Recognition of a PadR family regulator by an antibody Fv

The target was a bacterial transcriptional regulator of the PadR family: MAEAISTQLKKGVLDLCVLALLDQGDNYAYEIAGALAQAVDMGEGTIYPLMRRLQQDGYVSTYLQESPSGPPRKYYRITPAGQASLSQQKQEWRQFSGAVSRLLGGNDEQV

The starting binder was an antibody Fv: VH: QVQLVQSGAEVKKPGASVKVSCKAFGYTFTISYMHWVRQAPGQGLEWVGWIFAAIGKTNYAQKFQGRVTMTRDTSISTAYMELSRLRSDDTAVYYCARLDLFDDSLDIWGQGTMVTVSS VL: DIQMTQSPSSVSASVGDRVTIACRASESFSDYLNWYQQRPGKAPQLLIYAASYLQSGVPSRFSGSGSGTDFTLTINSLQPEDFATYYCQQARGGTYTFGGGTKLEIK

Predicted starting complex, target first:
């Protein structure tokens, strides 16, 4: 019911959020998980399956970076295909959310 | 509602440092990027850099690399920009601005902090 | 870094006029160009994002267009409050570059 709808909306937004964060700079999964946990009430254990899907789809790539204080960290980088997907998804989101707002009374007159 | 409030004007001598603060209200500070942009008198806007509040990751314009340090204190939703080894051509209004991550635009700006560097 | 060139650097116009301001990038980018308005003594304000989307509260007399390297801001039927300086801004993958600005003055 309401919980199921929220879950579907969260899944559709999570890919967009991850790509948007990576477009600002490369990150390792712990940083992404921390940021998303604060923003969208995401469990930290859900980030790795999402990242694997994005990698399989060609939207992110990975590399290892040496860490002087610990084990090497796996970093994620948005690919050109990922950037194109991000731009398309942002455009679709703007069109969809704008239409929904107008239909649901997002009219300025309801202030 | 949503707003950014900056610290007051500063007058400094060449060679000194200045630290400007920017306190955020009305939104989730931690999942946001804070940008710093400056404007010398009669001049255009110049991007200085950004800080990602959640983890403190920064990215600085090449011109400022080595002289600027951006930090934040998430407990009080405040970002800071420190510029060292000041020169007279650092005289400018310094703005903080919030990035709208989805639109890649600076949608909320602070009121600006005038920094004057004079001998 | 991508350089942004705005033209003209200033323009003089009357209330009711139509004005077009140009912004050219030094290399093509597939992502966002933003426009800001700055009134004298005030902080800049976001006007248009992603080349053509109006920020909330911006009057419909403002419009943006363009792609690749060439972008325009058009103001139809100028109002007294529109006399300000306008900046374009490129937002490519974590770095940000402003144009030199266009000052719109009353004739």
């Amino acid at each position: 019911m309401a919980e199921a709808i929220s879950t579907q909306l969260k899944k559709g937004v999570l890919d967009l959020c991850v790509l948007a964060l990576l477009d600002q700079g490369d990150n390792y999964a712990y940083e992404i998980a921390g940021a998303l946990a604060q923003a969208v009430d995401m469990g930290e254990g859900t980030i790795y399956p999402l990242m694997r899907r994005l990698q399989q789809d060609g939207y992110v790539s990975t590399y290892l970076q040496e860490s002087p204080s610990g084990p090497p960290r796996k970093y994620y980088r948005i690919t050109p295909a990922g950037q194109a997907s991000l731009s398309q998804q942002k455009q679709e989101w703007r069109q969809f959310s704008g239409a929904v707002s107008r239909l649901l009374g997002g009219n300025d007159e309801q202030v | 509602q949503v707003q950014l409030v900056q610290s007051g004007a500063e007058v400094k001598k060449p060679g000194a440092s200045v630290k400007v603060s920017c306190k955020a209200f009305g939104y989730t500070f931690t999942i946001s990027y804070m940008h710093w942009v400056r404007q010398a008198p009669g001049q255009g806007l110049e991007w200085v850099g950004w800080i990602f509040a959640a983890i403190g990751k920064t990215n600085y314009a090449q011109k400022f690399q080595g002289r600027v340090t951006m930090t934040r204190d998430t407990s009080i939703s405040t970002a800071y920009m420190e510029l060292s080894r000041l020169r007279s051509d650092d005289t400018a209004v310094y703005y903080c601005a919030r990035l709208d991550l989805f639109d890649d635009s600076l949608d909320i700006w602070g009121q600006g902090t005038m920094v004057t560097v004079s001998s | 870094d991508i350089q942004m060139t705005q033209s003209p650097s200033s323009v003089s116009a009357s209330v009711g006029d139509r004005v077009t301001i140009a912004c050219r990038a030094s290399e093509s980018f597939s992502d966002y160009l933003n426009w800001y308005q700055q009134r004298p003594g005030k902080a800049p304000q976001l006007l248009i994002y992603a080349a053509s989307y109006l920020q909330s509260g911006v009057p419909s007399r403002f419009s943006g267009s363009g792609s690749g390297t060439d972008f325009t801001l058009t103001i139809n039927s100028l109002q007294p409050e529109d006399f300000a300086t306008y900046y374009c801004q490129q937002a490519r993958g974590g770095t940000y570059t402003f144009g030199g600005g266009t000052k719109l003055e009353i004739k």

Binder residues are marked HC (heavy chain) or LC (light chain) and numbered sequentially along each chain; unmarked residues belong to the target. All structures and binding effects were computed, and none was measured.

The site was largely helical. Ala20, Leu21, Ala35 and Ala39 offered nonpolar surface, Asp23, Gln24 and Asp26 formed a polar, acidic stretch, and Lys90 and Arg94 supplied positive charge. In the starting model, HC Tyr33, Phe52 and Leu101 gathered around Leu21, while HC Phe102 lay against Leu16 and Lys90. HC Lys57 hydrogen-bonded to the backbone of Asp26, and LC Tyr96 to Gln24.

With HC T30Q and HC Y33W, affinity for the target was predicted to fall sharply. HC Tyr33 had rested against Leu21 and Gln24, whereas HC Thr30 only grazed Gln38. The variant could not be placed reliably on the target. An indole may have been too bulky for the tyrosine's place, although the replacements were not separated. The starting design remained the reference, the best design so far and the basis for the next variant.

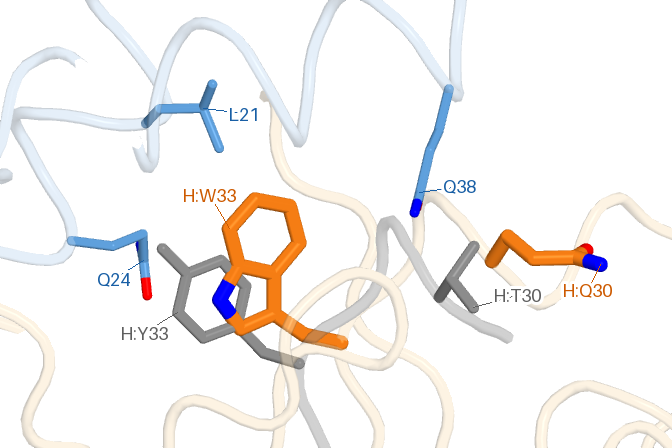
HC Y33W and T30Q near target Leu21, Gln24 and Gln38, with old side chains gray, new ones orange and target residues blue. Dashes in these pictures mark polar contacts in a single prediction; the discussion ignores those that don't recur across predictions.

For this binder, LC A91R was predicted to help binding. The alanine, in CDR-L3, had made no lasting contact. Arginine reached the target, forming a salt bridge with Asp23 and a hydrogen bond to its backbone while lying against Asp23 and Gln24. Pairing a long cation with this acidic spot apparently outweighed the loss of contact between LC Tyr49 and Arg94. This variant became the reference.

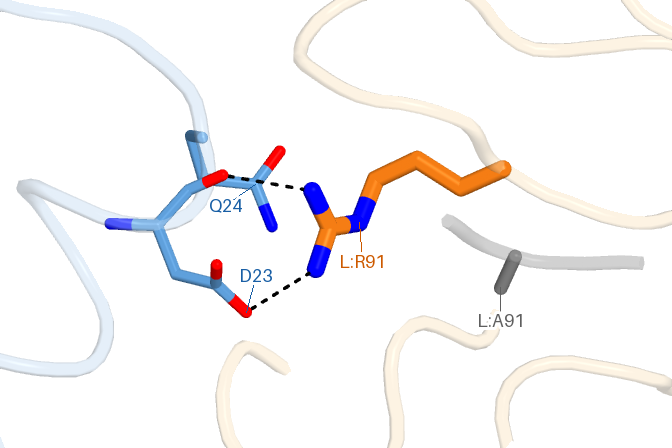
LC A91R with target Asp23 and Gln24.

The modelled grip of the variant combining HC F52I, HC L101F and LC R91N loosened greatly. HC Phe52 had touched Leu21, HC Leu101 had nestled among Ala20, Leu21 and Gln24, and LC Arg91 had held Asp23. No dependable binding mode emerged. Reshaping the nonpolar contacts and removing the charge could each have contributed, and none of the replacements was kept.

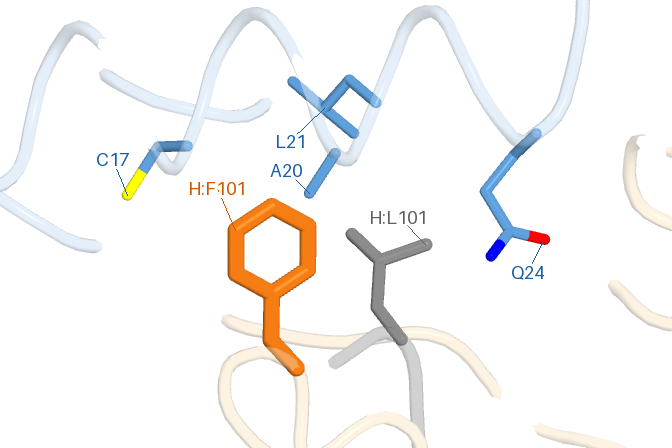
HC L101F with target Cys17, Ala20, Leu21 and Gln24.

After HC F52N and LC Y53S, affinity was expected to decrease. HC Asn52 only brushed Leu21 and Ala35, where phenylalanine had packed against Leu21, and LC Ser53 lost the tyrosine's contact with Arg94. The salt bridge from HC Asp104 to Lys90 also disappeared. Small polar side chains probably covered the surface less well than the rings, despite new CDR-H2 contacts with Gly34 and Gln38. The reference stood.

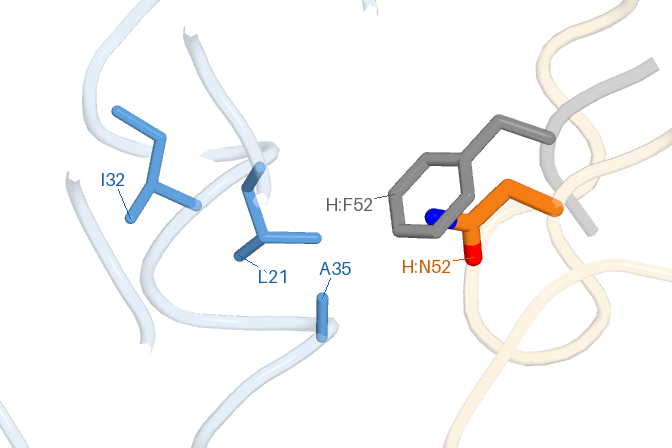
HC F52N with target Leu21, Ile32 and Ala35.

LC R92Y was computed to be roughly binding-neutral. Neither side chain engaged the target steadily. Elsewhere, LC Tyr32 gained contact with Lys90, while HC Asp104 lost its salt bridge and LC Arg91 its packing against Gln24. The replacement was not adopted.

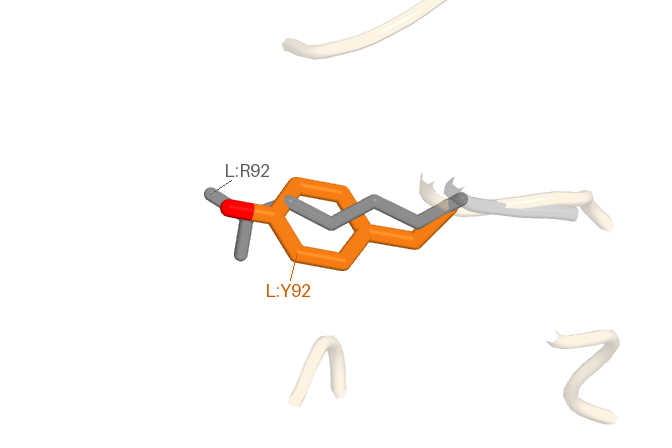
LC R92Y, with no target residue near enough to be shown.

The predicted grip of the LC D31Y variant neither tightened nor loosened appreciably. Aspartate had only skimmed Ser87 and Arg94, whereas tyrosine lay against Asp23 and hydrogen-bonded to it and to Gln83. LC Arg91 meanwhile lost contact with Gln24. The new hydrogen bonds may have done little more than repay that loss and the cost of displacing water. The reference was unchanged.

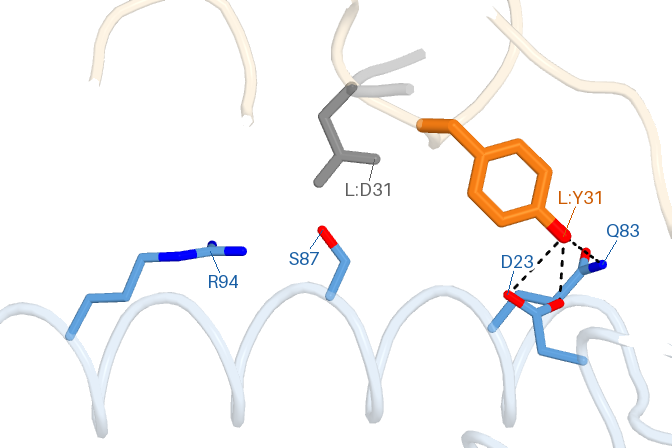
LC D31Y with target Asp23, Gln83, Ser87 and Arg94.

With HC I31L, HC A53P and LC D31E together, affinity was predicted to increase. HC Leu31 touched Ala39 as isoleucine had, and neither HC Pro53 nor LC Glu31 made a persistent contact. HC Trp50 now met Gln24, while HC Leu101 left Leu21. HC Asp104 lost both its unfavorable approach to Asp23 and its salt bridge with Lys90. Proline may have steadied CDR-H2, but the contacts singled out no cause. All three replacements entered the reference.

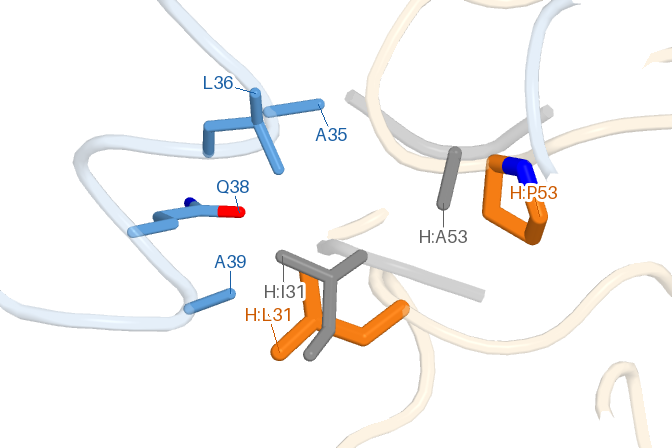
HC I31L and A53P with target Ala35, Leu36, Gln38 and Ala39.

The pair HC K57N and LC R91N hindered binding in the prediction. HC Asn57 lacked the lysine's hydrogen bond to the Asp26 backbone and scarcely reached Asn27. LC Asn91 gave up the arginine's salt bridge and hydrogen bond, keeping only glancing contact with Asp23 and Gln24. A new backbone hydrogen bond between LC Gly94 and Asp23 did not compensate. Short, neutral amides seemed less suited to this acidic stretch than long cations, though the share of each was unknown. Both were discarded.

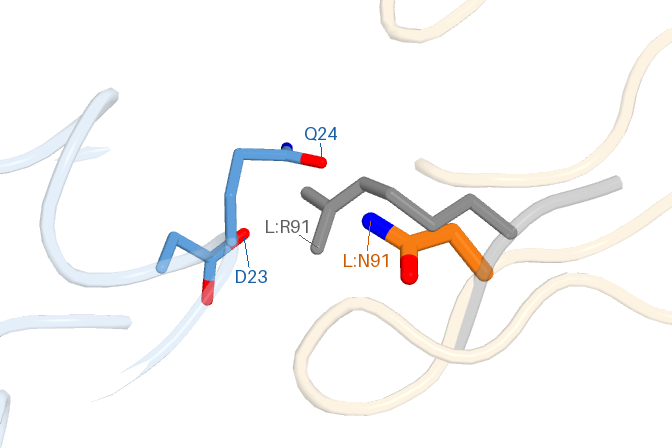
LC R91N with target Asp23 and Gln24.

The computed grip of the HC L101Y variant loosened markedly. Leucine had fitted against Ala20 and Gln24, and with tyrosine no credible complex was obtained. This single replacement suggested a snug space for an aliphatic side chain with little room for a ring, consistent with the earlier variant containing HC L101F. Leucine was retained.

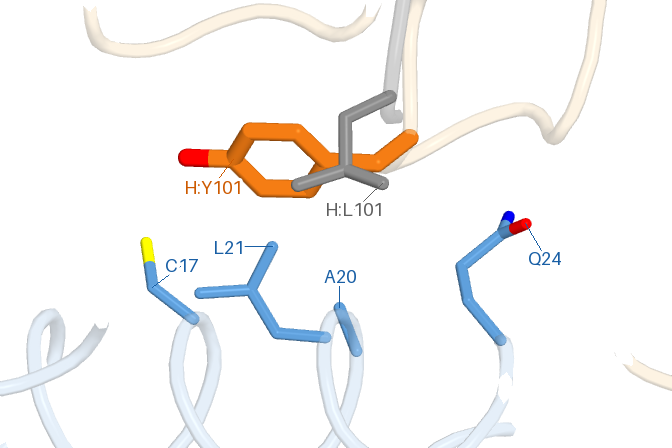
HC L101Y with target Cys17, Ala20, Leu21 and Gln24.

Following LC R91Y, affinity was expected to drop steeply. Tyrosine nevertheless kept the hydrogen bond to the Asp23 backbone, and both packed against and hydrogen-bonded to Asp23 and Gln24. Further contacts appeared at Leu21 and Lys90. What it could not supply was the salt bridge to Asp23, which suggested that positive charge here mattered more than an abundance of neutral contacts. Arginine stayed in the reference.

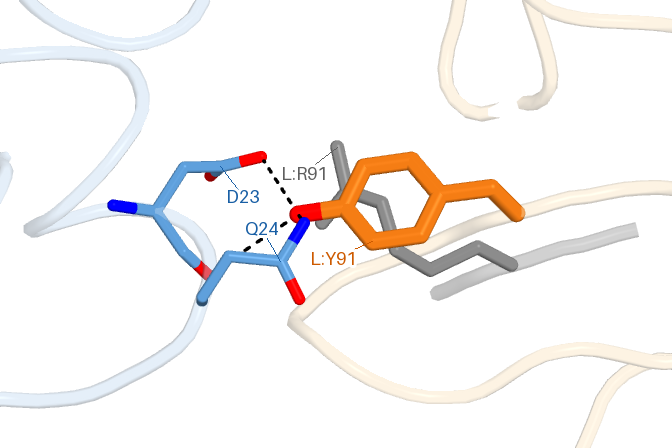
LC R91Y with target Asp23 and Gln24.

Together, LC Y53K and LC R92Y were predicted to help binding. Neither position held a steady contact in the reference or the variant. Elsewhere, HC Lys57 gained a salt bridge with Glu31, and LC Arg91 no longer sat near the like charge of Lys90, so the benefit may have been indirect. LC R92Y had been neutral in an earlier background, pointing to LC Y53K or the combination without settling the matter. Both were carried forward.

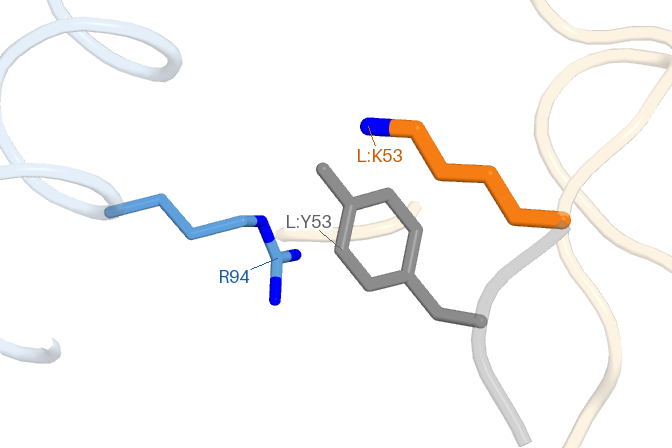
LC Y53K with target Arg94.

The grip of the variant bearing HC F102E and LC R91G was modelled as far looser. HC Phe102 had lain across Lys90, Trp93 and Arg94, and LC Arg91 had anchored Asp23. The variant found no convincing position on the target. Despite the nearby positive charges, glutamate would probably replace the ring's packing poorly, but the simultaneous removal of arginine prevented a separate verdict. Neither replacement was kept.

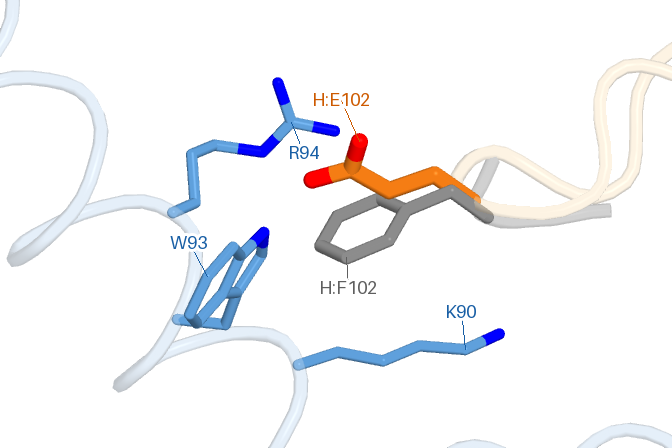
HC F102E, laid onto the reference's pose, with target Lys90, Trp93 and Arg94.

With HC Y33R, predicted affinity decreased greatly. Arginine preserved the tyrosine's contact with Gln24 but lost that with Leu21. HC Ala54 also lost a backbone hydrogen bond to Gln38, and HC Asp104 again approached Asp23. A flexible, charged side chain was probably a poor partner for the nonpolar Leu21, and the reference kept its tyrosine.

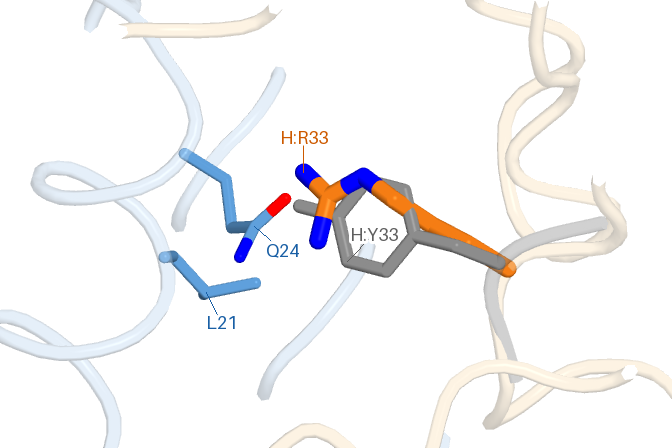
HC Y33R with target Leu21 and Gln24.

For this binder, HC A54V with HC D100N was computed to improve binding. In place of the alanine's backbone hydrogen bond to Gln38, valine packed against Ala35 and Gln38. HC position 100 had no stable contact before or after. The gain came although the salt bridges from HC Lys57 to Glu31 and HC Asp103 to Arg94 were lost. Better coverage of the helix was a plausible cause, but removing a charge from CDR-H3 could also have mattered. This variant became the reference.

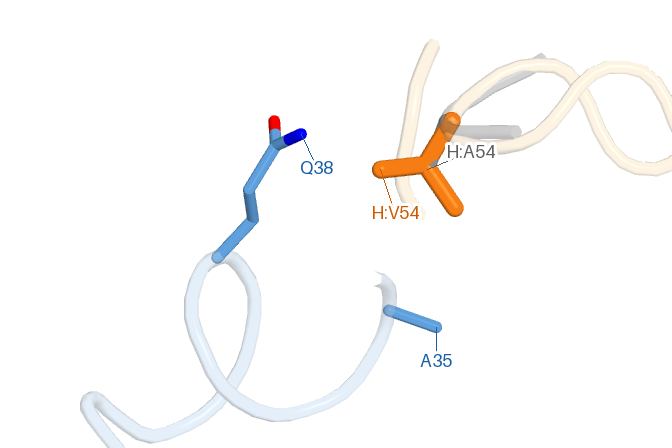
HC A54V with target Ala35 and Gln38.

The expected grip of the variant with HC Y33H, W50V and F102Q loosened severely. HC Tyr33 had covered Leu21 and Gln24, HC Trp50 had adjoined Gln24, and HC Phe102 had spanned Lys90, Trp93 and Arg94. No reliable complex was modelled. The smaller or more polar replacements probably removed too much packing surface, though their individual effects were unresolved. The reference stood.

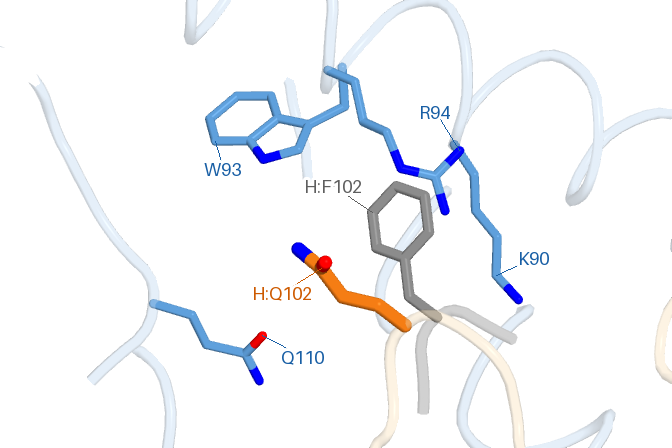
HC F102Q with target Lys90, Trp93, Arg94 and Gln110.

The best design overall therefore carried HC I31L, A53P, A54V and D100N with LC D31E, Y53K, A91R and R92Y. Its interface was modelled with confidence, and it was predicted to bind far better than the starting Fv.

Its sequence was: VH: QVQLVQSGAEVKKPGASVKVSCKAFGYTFTLSYMHWVRQAPGQGLEWVGWIFPVIGKTNYAQKFQGRVTMTRDTSISTAYMELSRLRSDDTAVYYCARLNLFDDSLDIWGQGTMVTVSS VL: DIQMTQSPSSVSASVGDRVTIACRASESFSEYLNWYQQRPGKAPQLLIYAASKLQSGVPSRFSGSGSGTDFTLTINSLQPEDFATYYCQQRYGGTYTFGGGTKLEIK

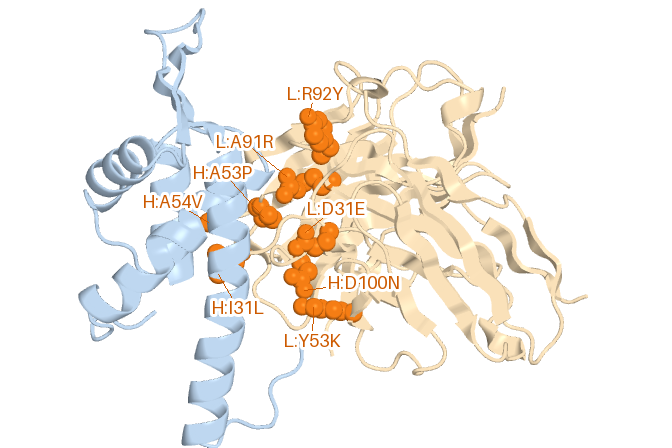
The final complex, with the target pale blue, the binder pale orange and side chains that differ from the start as orange spheres.

The predictions favored a binder that combined a charged anchor with closely fitted nonpolar packing. Single replacements gave the clearest support for arginine at LC 91 to pair with Asp23, tyrosine at HC 33 over Leu21 and Gln24, and leucine at HC 101 against Ala20 and Gln24. Combined replacements gave less direct support for aromatic rings at HC 50, 52 and 102, facing Gln24, Leu21 and the surface around Trp93 respectively, for lysine at HC 57 to reach the Asp26 backbone, and for valine at HC 54 against Ala35 and Gln38. The predictions disfavored neutral residues at LC 91, a ring at HC 101, arginine at HC 33, and variants that traded contacting aromatics for small or polar side chains. Extra hydrogen bonds alone were no assurance of stronger predicted binding.